# Editing a minibinder against orotidine 5'-phosphate decarboxylase

The target was a bacterial orotidine 5'-phosphate decarboxylase.

Target sequence: MKKIIVALDVKTEKQALDLTSDLSPWVDIFKVGPILFIKSGQTLVKEIKKMGKEVFLDLKFHDIPATVQRAVESAAELGVYSLTIHSSGGREMIEAAASVNNRPKIWAVTVLTSQLTDPQEVIKRAKLARESGADGVIASPLEIKAIKEACGYDFTVVTPGIRPAAGNDDQKRIASASVAVGDGADYIVVGRPIIEAKDPRAVAKQMSEEIAAASGTI

Starting minibinder: QDLDEDDVRMIRSFARLALEAGKIDKATADSFFRRIDEAEDEEQLYRVYNRIMFAAQGLDYDDDQ

Modelled complex:
Amino acid sequence: MKKIIVALDVKTEKQALDLTSDLSPWVDIFKVGPILFIKSGQTLVKEIKKMGKEVFLDLKFHDIPATVQRAVESAAELGVYSLTIHSSGGREMIEAAASVNNRPKIWAVTVLTSQLTDPQEVIKRAKLARESGADGVIASPLEIKAIKEACGYDFTVVTPGIRPAAGNDDQKRIASASVAVGDGADYIVVGRPIIEAKDPRAVAKQMSEEIAAASGTI
Amino acid sequence: QDLDEDDVRMIRSFARLALEAGKIDKATADSFFRRIDEAEDEEQLYRVYNRIMFAAQGLDYDDDQ
Repeated sequence: MKKIIVALDVKTEKQALDLTSDLSPWVDIFKVGPILFIKSGQTLVKEIKKMGKEVFLDLKFHDIPATVQRAVESAAELGVYSLTIHSSGGREMIEAAASVNNRPKIWAVTVLTSQLTDPQEVIKRAKLARESGADGVIASPLEIKAIKEACGYDFTVVTPGIRPAAGNDDQKRIASASVAVGDGADYIVVGRPIIEAKDPRAVAKQMSEEIAAASGTI
Repeated sequence: QDLDEDDVRMIRSFARLALEAGKIDKATADSFFRRIDEAEDEEQLYRVYNRIMFAAQGLDYDDDQ
């Protein structure tokens, strides 16, 4: 499984499917978020699966344990590869999600906001998620090493794209993704740097190849 | 800690999108808008968000008690 995940942050199902087809040589997993899920729902997931590709369903489930369990059951029936839950929902919620038979991989989000977060709180929530049966966490590049040390190297770390530097920084972003993989990230999520590139295929190819080279350094 | 106003706007926009896409009716959307306005913390707010996602897919969802 290639470590790059492409976020399908586009407006329509047709755009998402065209992008999935175009990037398929270099990308195995595509992220579907709330907007496309509302608009196209289960149909988009099924069509991506028909192309032989995997779906990361990024809806960040956060509800009472029974409701999250039913959401995970529905996602399992769709055959998604992975999904997100929010770790602040607590041990019982995460355990209910993890109890589902034939379930997707469960990746916990450690924070709900875009504001600065106490690094100790992130580690605490990552440990809780692992202890409660989650397969991994979503974490910034700065948190990768600390989470791997605290939770073990078999605990998955999924890293969204690094905050962009100013200017035309495709090469800096590729290098930053390679650094994150070298630090232990299992997956890198990339959206606009690929989707909005002049040549999305060329960028996806280059990033995938650099990430694959970096993952060989353990 | 105060709610993130960007998250509130985003979650309102999801309820609005679900209504515009015909996935929920107006009564359901108005209930979500009211629950968003009544949310006291991020956990309550994100529970409304999750209910919007389930409702948009036609999944039965227990109402909050």

All structures and binding effects here were computed rather than measured, and may be mistaken.

## The binder's third helix

The first mutant carried N50T. In the starting binder, N50 lay against the target's F61 and H62 and hydrogen-bonded to the H62 backbone. The edit was predicted to improve binding, and this mutant became the parent. T50 kept the hydrogen bond and rested against the target's D63, while the binder's Y46 gained contact with H62. A short polar side chain probably suited this loop.

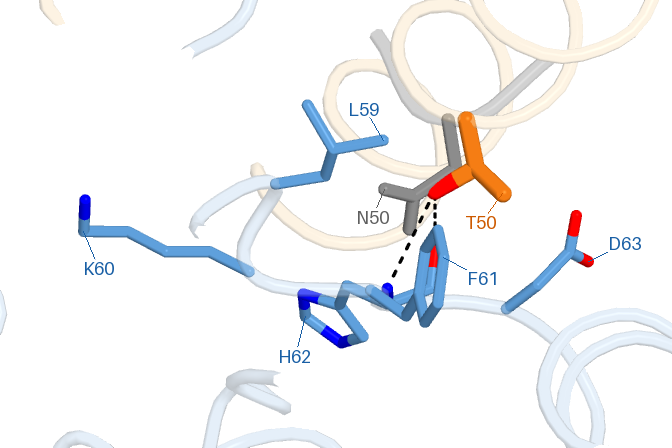
N50T beside target residues F61, H62 and D63, with the old side chain gray, the new one orange and the target's residues blue. These views use one predicted model apiece and draw its polar contacts as dashes; the text follows the consensus of the predictions, so the two can differ.

Next came Y46E, M53V and Q57N together. Y46 had leaned on the target's H62, M53 had covered its P34, F37, I38 and L59, and Q57 had touched F37 and hydrogen-bonded to its backbone. This mutant ranked lower and was dropped. E46 added a hydrogen bond to H62, but V53 reached only F37 and I38. N57 traded the F37 bond for one from its own backbone to the target's Q42, and the binder's Y61 left the target's T67. Thinner hydrophobic coverage at position 53 was a plausible cost, though it was not tested alone.

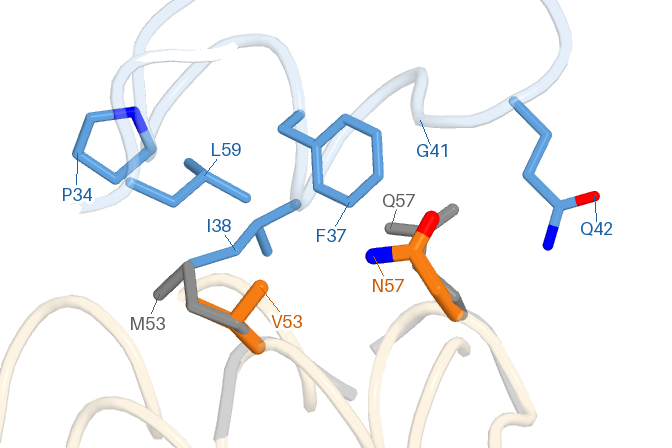
M53V and Q57N with target residues P34, F37, I38, Q42 and L59.

Q57N was then paired with F54L, which replaced a ring lying against the target's A71. The pair ranked higher, and both edits were carried forward. L54 still met A71, and this time N57 held the F37 backbone bond as well as the link to Q42. The binder's L59 gained the target's S74, while Y61 again came away from T67. The smaller side chains may have let the helix end settle better, but neither could take sole credit.

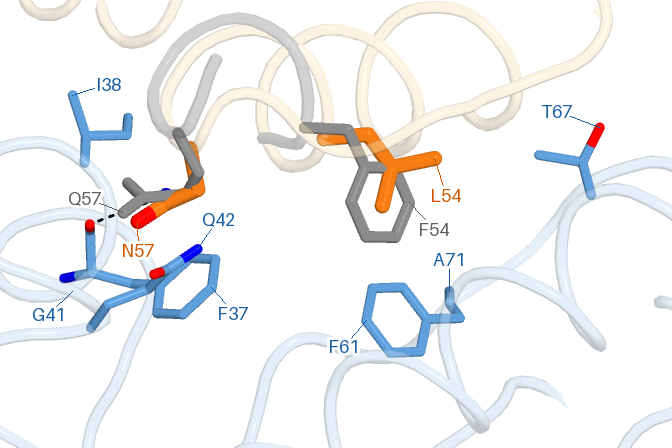
Q57N and F54L near target residues F37, Q42 and A71.

## The first helix and the tail

F14Y added a hydroxyl to a first-helix ring that sat on the target's P34, I35 and I38. The ranking hardly moved, so the parent kept F14. Tyrosine covered the same residues, suggesting that the ring did the work and the hydroxyl added little on this nonpolar surface.

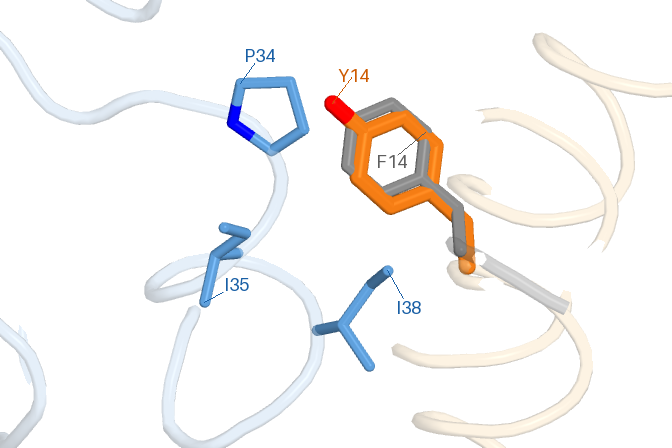
F14Y against target residues P34, I35 and I38.

In the loop forming the binder's tail, D60P replaced an aspartate that only grazed the target's R70. Binding was predicted to improve, and the proline stayed. P60 made just light contact with R70 and S74, too little to explain the gain. Proline restricts the backbone, so it may have steadied the tail.

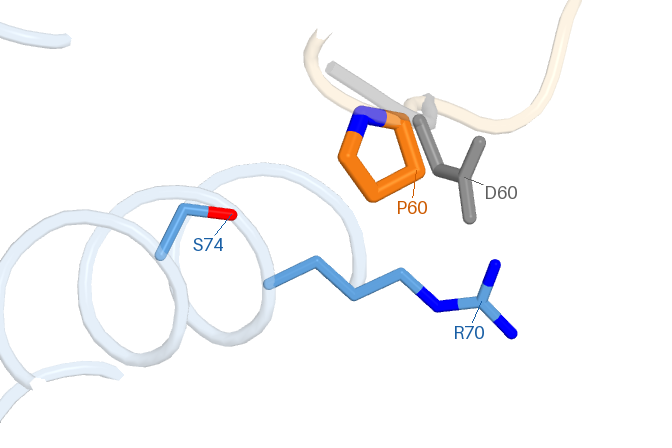
D60P near target residues R70 and S74.

## Around the target's K39 and H62

K23Y and T50L were tried together. K23, in the loop after the first helix, had brushed the target's I38 and K39, while T50 touched F61 and bonded to the H62 backbone. The mutant ranked far lower and was discarded. Y23 gained closer packing on I38 and K39 and a hydrogen bond to the K39 backbone. L50 still touched F61, but a leucine side chain cannot hydrogen-bond. Losing the H62 link was the likelier cause, although the tyrosine could have contributed.

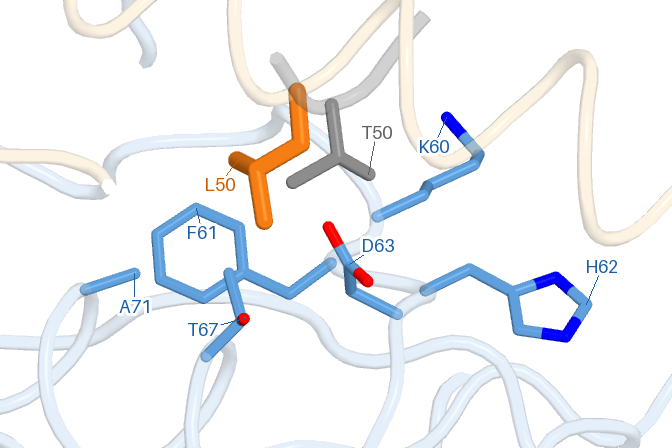
T50L beside target residues F61, H62 and D63.

Another mutant combined K23R with Y61N, changing that same lysine and a tail tyrosine that skimmed the target's T67. These edits were predicted to impair binding and were not kept. R23 hydrogen-bonded to the backbones of I38 and K39, and N61 lightly touched T67 and R70. The binder's L54 and P60 also gained packing on the target's F61 and R70, respectively. The added contacts left the decline unexplained.

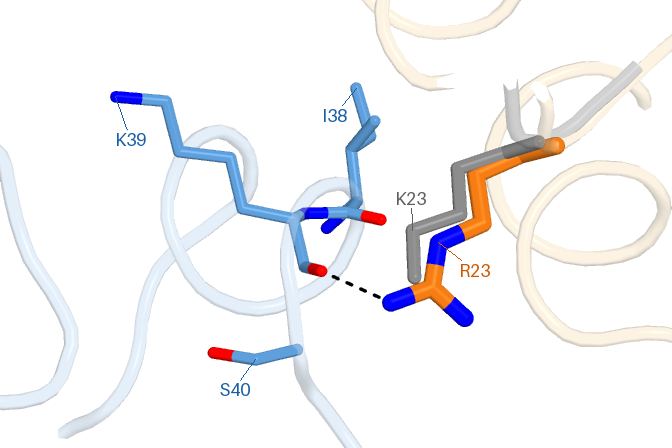
K23R with target residues I38, K39 and S40.

## The target's helix from P34 to Q42

F14V and N57V put valine at either end of this surface. F14 had covered the target's P34 and I38, and N57 had nestled against F37 and Q42, hydrogen-bonding to both. The result ranked far below the parent, which stood. V14 still touched P34 and I38, and the binder's Y46 picked up the target's L112, but V57 kept only its packing on F37. The lost hydrogen bonds probably mattered, and so might the smaller surface of V14.

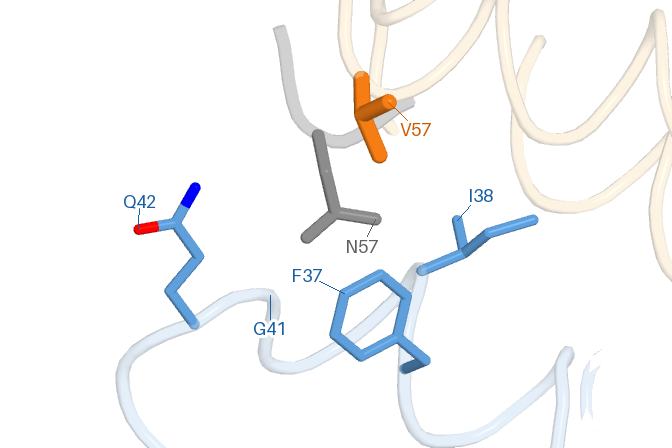
N57V beside target residues F37 and Q42.

## Charged residues at the rim

R51D reversed the charge of a third-helix arginine that formed a salt bridge with the target's D63. On its own, it was predicted to impair binding, so R51 remained. D51 placed a negative charge close to D63, most likely turning an attraction into a repulsion.

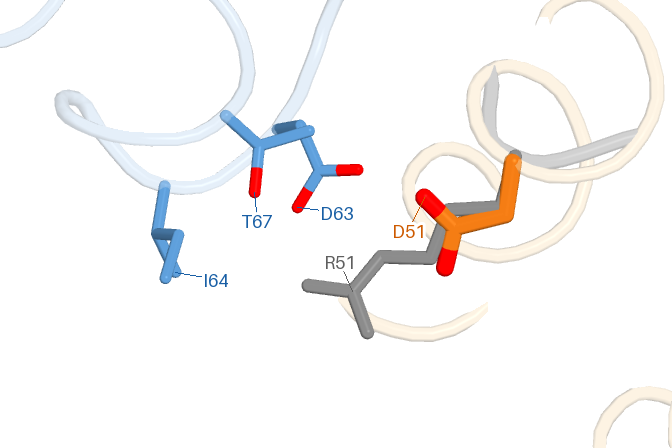
R51D near target residues D63, I64 and T67.

A21Y enlarged a first-helix alanine that had no consistent contact with the target. The mutant ranked about level with the parent and was set aside. Y21 reached the target's K39, but a salt bridge between the binder's D62 and the target's R70 disappeared. The two changes may have offset each other, or both may have mattered little.

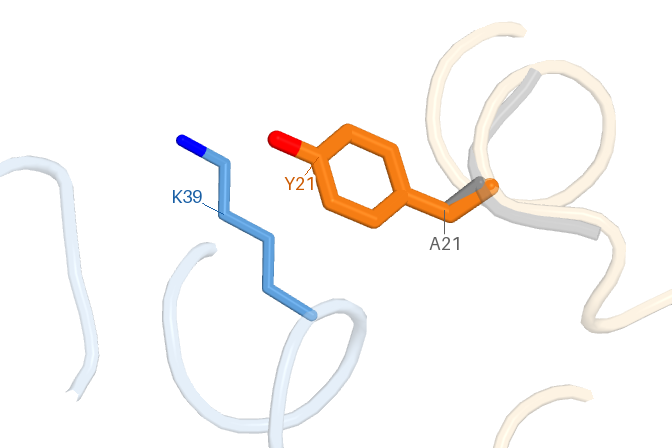
A21Y next to the target's K39.

## The ends of the third helix

D2P, E43F and L59V arrived as a group. D2, near the binder's N terminus, made no lasting target contact. E43, early in the third helix, just reached the target's H62, and the binder's L59, beyond the helix's other end, lay on S74. This mutant ranked higher and became the parent with all three edits.

P2 stayed clear of the target, V59 kept S74, and F43 settled against H62 and D63. The binder's Q65 gained the target's I64, while the D62 bridge to R70 was lost. Replacing an acid near the target's D63 with a ring that could pack there was an appealing explanation, but the edits were never separated.

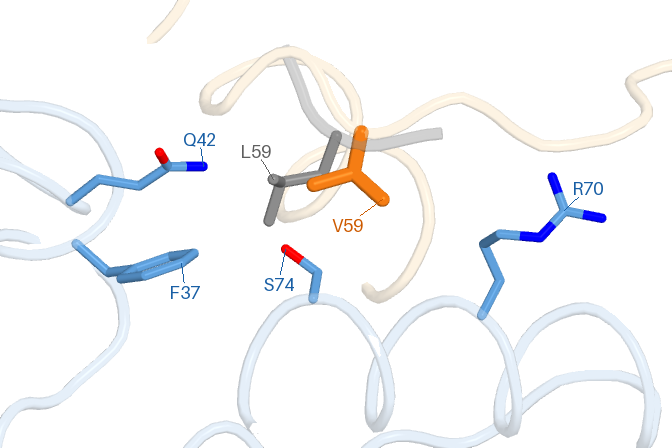
L59V with target residues F37, Q42, R70 and S74.

## The target's loop from H62 to I64

Y46E returned, now with S31N. Y46 had been resting on the target's H62, whereas S31, in the second helix, had no regular partner on the target. Predicted binding was essentially unchanged, and neither edit was adopted. N31 remained out of contact, and E46 both touched H62 and hydrogen-bonded to it. Position 46 apparently tolerated either residue, which made M53V a stronger suspect in the earlier mutant containing Y46E.

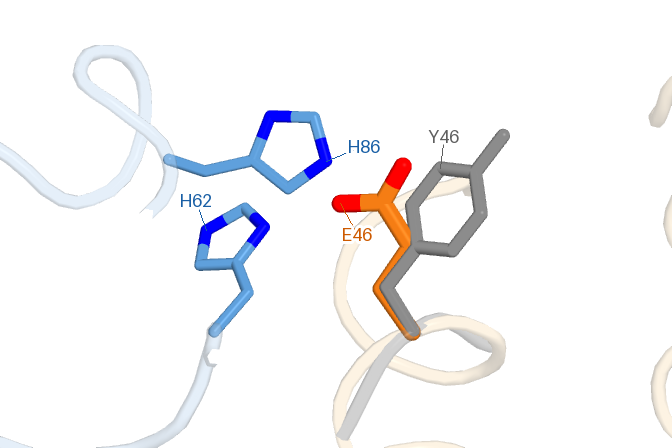
Y46E near target residues H62 and H86.

R47L removed a third-helix arginine that lay along the target's D63 and formed a salt bridge with it. The ranking stayed about the same, and the parent retained R47. Leucine kept the packing on D63, and the binder's F43 gained the target's I64. That may have made up for the lost bridge, especially with R51 still available to balance the charge.

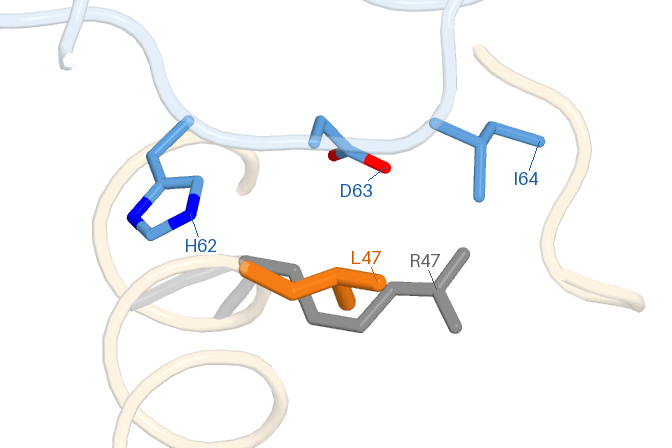
R47L beside target residues H62, D63 and I64.

R51H was combined with P60Q. R51 had supplied its salt bridge to the target's D63, and the backbone of P60 had by now formed a hydrogen bond with R70. The mutant ranked lower, leaving the parent in place. H51 made only a hydrogen bond to D63, Q60 merely grazed R70, and the binder's Q65 lost I64. A weaker charge pairing and a looser tail would each fit the earlier single edits at these positions.

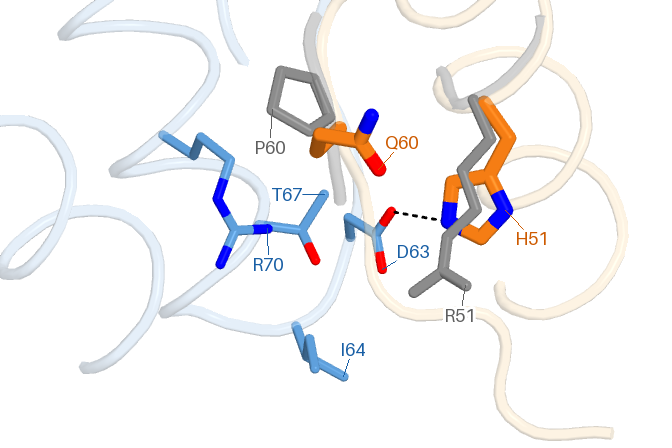
R51H and P60Q with target residues D63, I64, T67 and R70.

## The hydrophobic face of the first helix

F14M, L17T and Y61W were made together. F14 had spanned the target's P34, I35 and I38, L17 had covered I35, I38 and K39, and Y61 had lightly touched T67 and R70. The combination was predicted to impair binding severely and was rejected. M14 lost I35, T17 retained only K39, and W61 remained marginal. On the third helix, M53 lost its packing on the target's F37, and N57 its bond to that residue's backbone. Uncovering the hydrophobic patch may have unsettled both helices, though no single edit could be blamed.

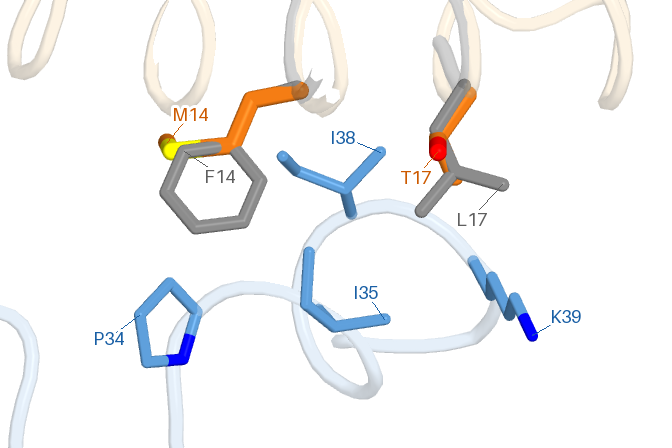
F14M and L17T against target residues P34, I35, I38 and K39.

## What this target wants from a binder

The best design carried D2P, E43F, N50T, F54L, Q57N, L59V and D60P. It ranked far higher than the start, with a confidently predicted interface.

Final minibinder: QPLDEDDVRMIRSFARLALEAGKIDKATADSFFRRIDEAEDEFQLYRVYTRIMLAANGVPYDDDQ

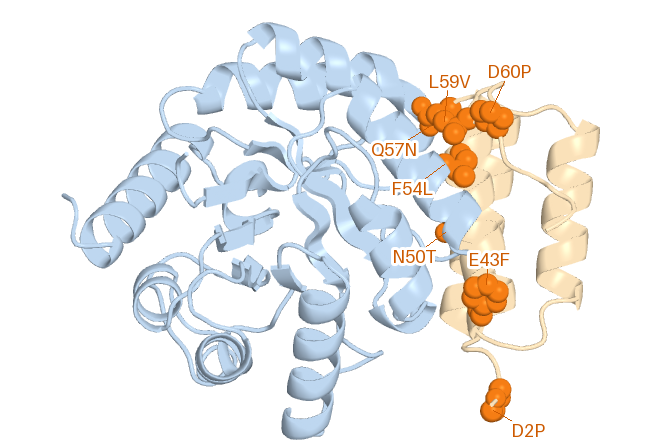
The final complex, with the target pale blue, the binder pale orange and side chains that differ from the start as orange spheres.

The predictions favored substantial hydrophobic side chains over the target's P34, I35, F37 and I38: an aromatic ring at binder position 14, leucine at 17 and methionine at 53. The binder's Y49 and A56, never edited, completed that cover. Short polar residues suited the exposed backbone nearby, with T50 bonding to the target's H62 and N57 to F37 and Q42.

Near the target's D63, the predictions favored arginine at binder position 51, while 46 and 47 were more forgiving. Proline was preferred at 60, near the target's R70. F43, L54 and V59 offered nonpolar contacts, but were supported only as parts of combinations.

The changes to avoid were an acid at 51 and, on the evidence of combined edits, smaller residues on the hydrophobic patch or nonpolar ones at 50 and 57. Extra contacts around the target's K39 brought no predicted gain in any mutant that made them.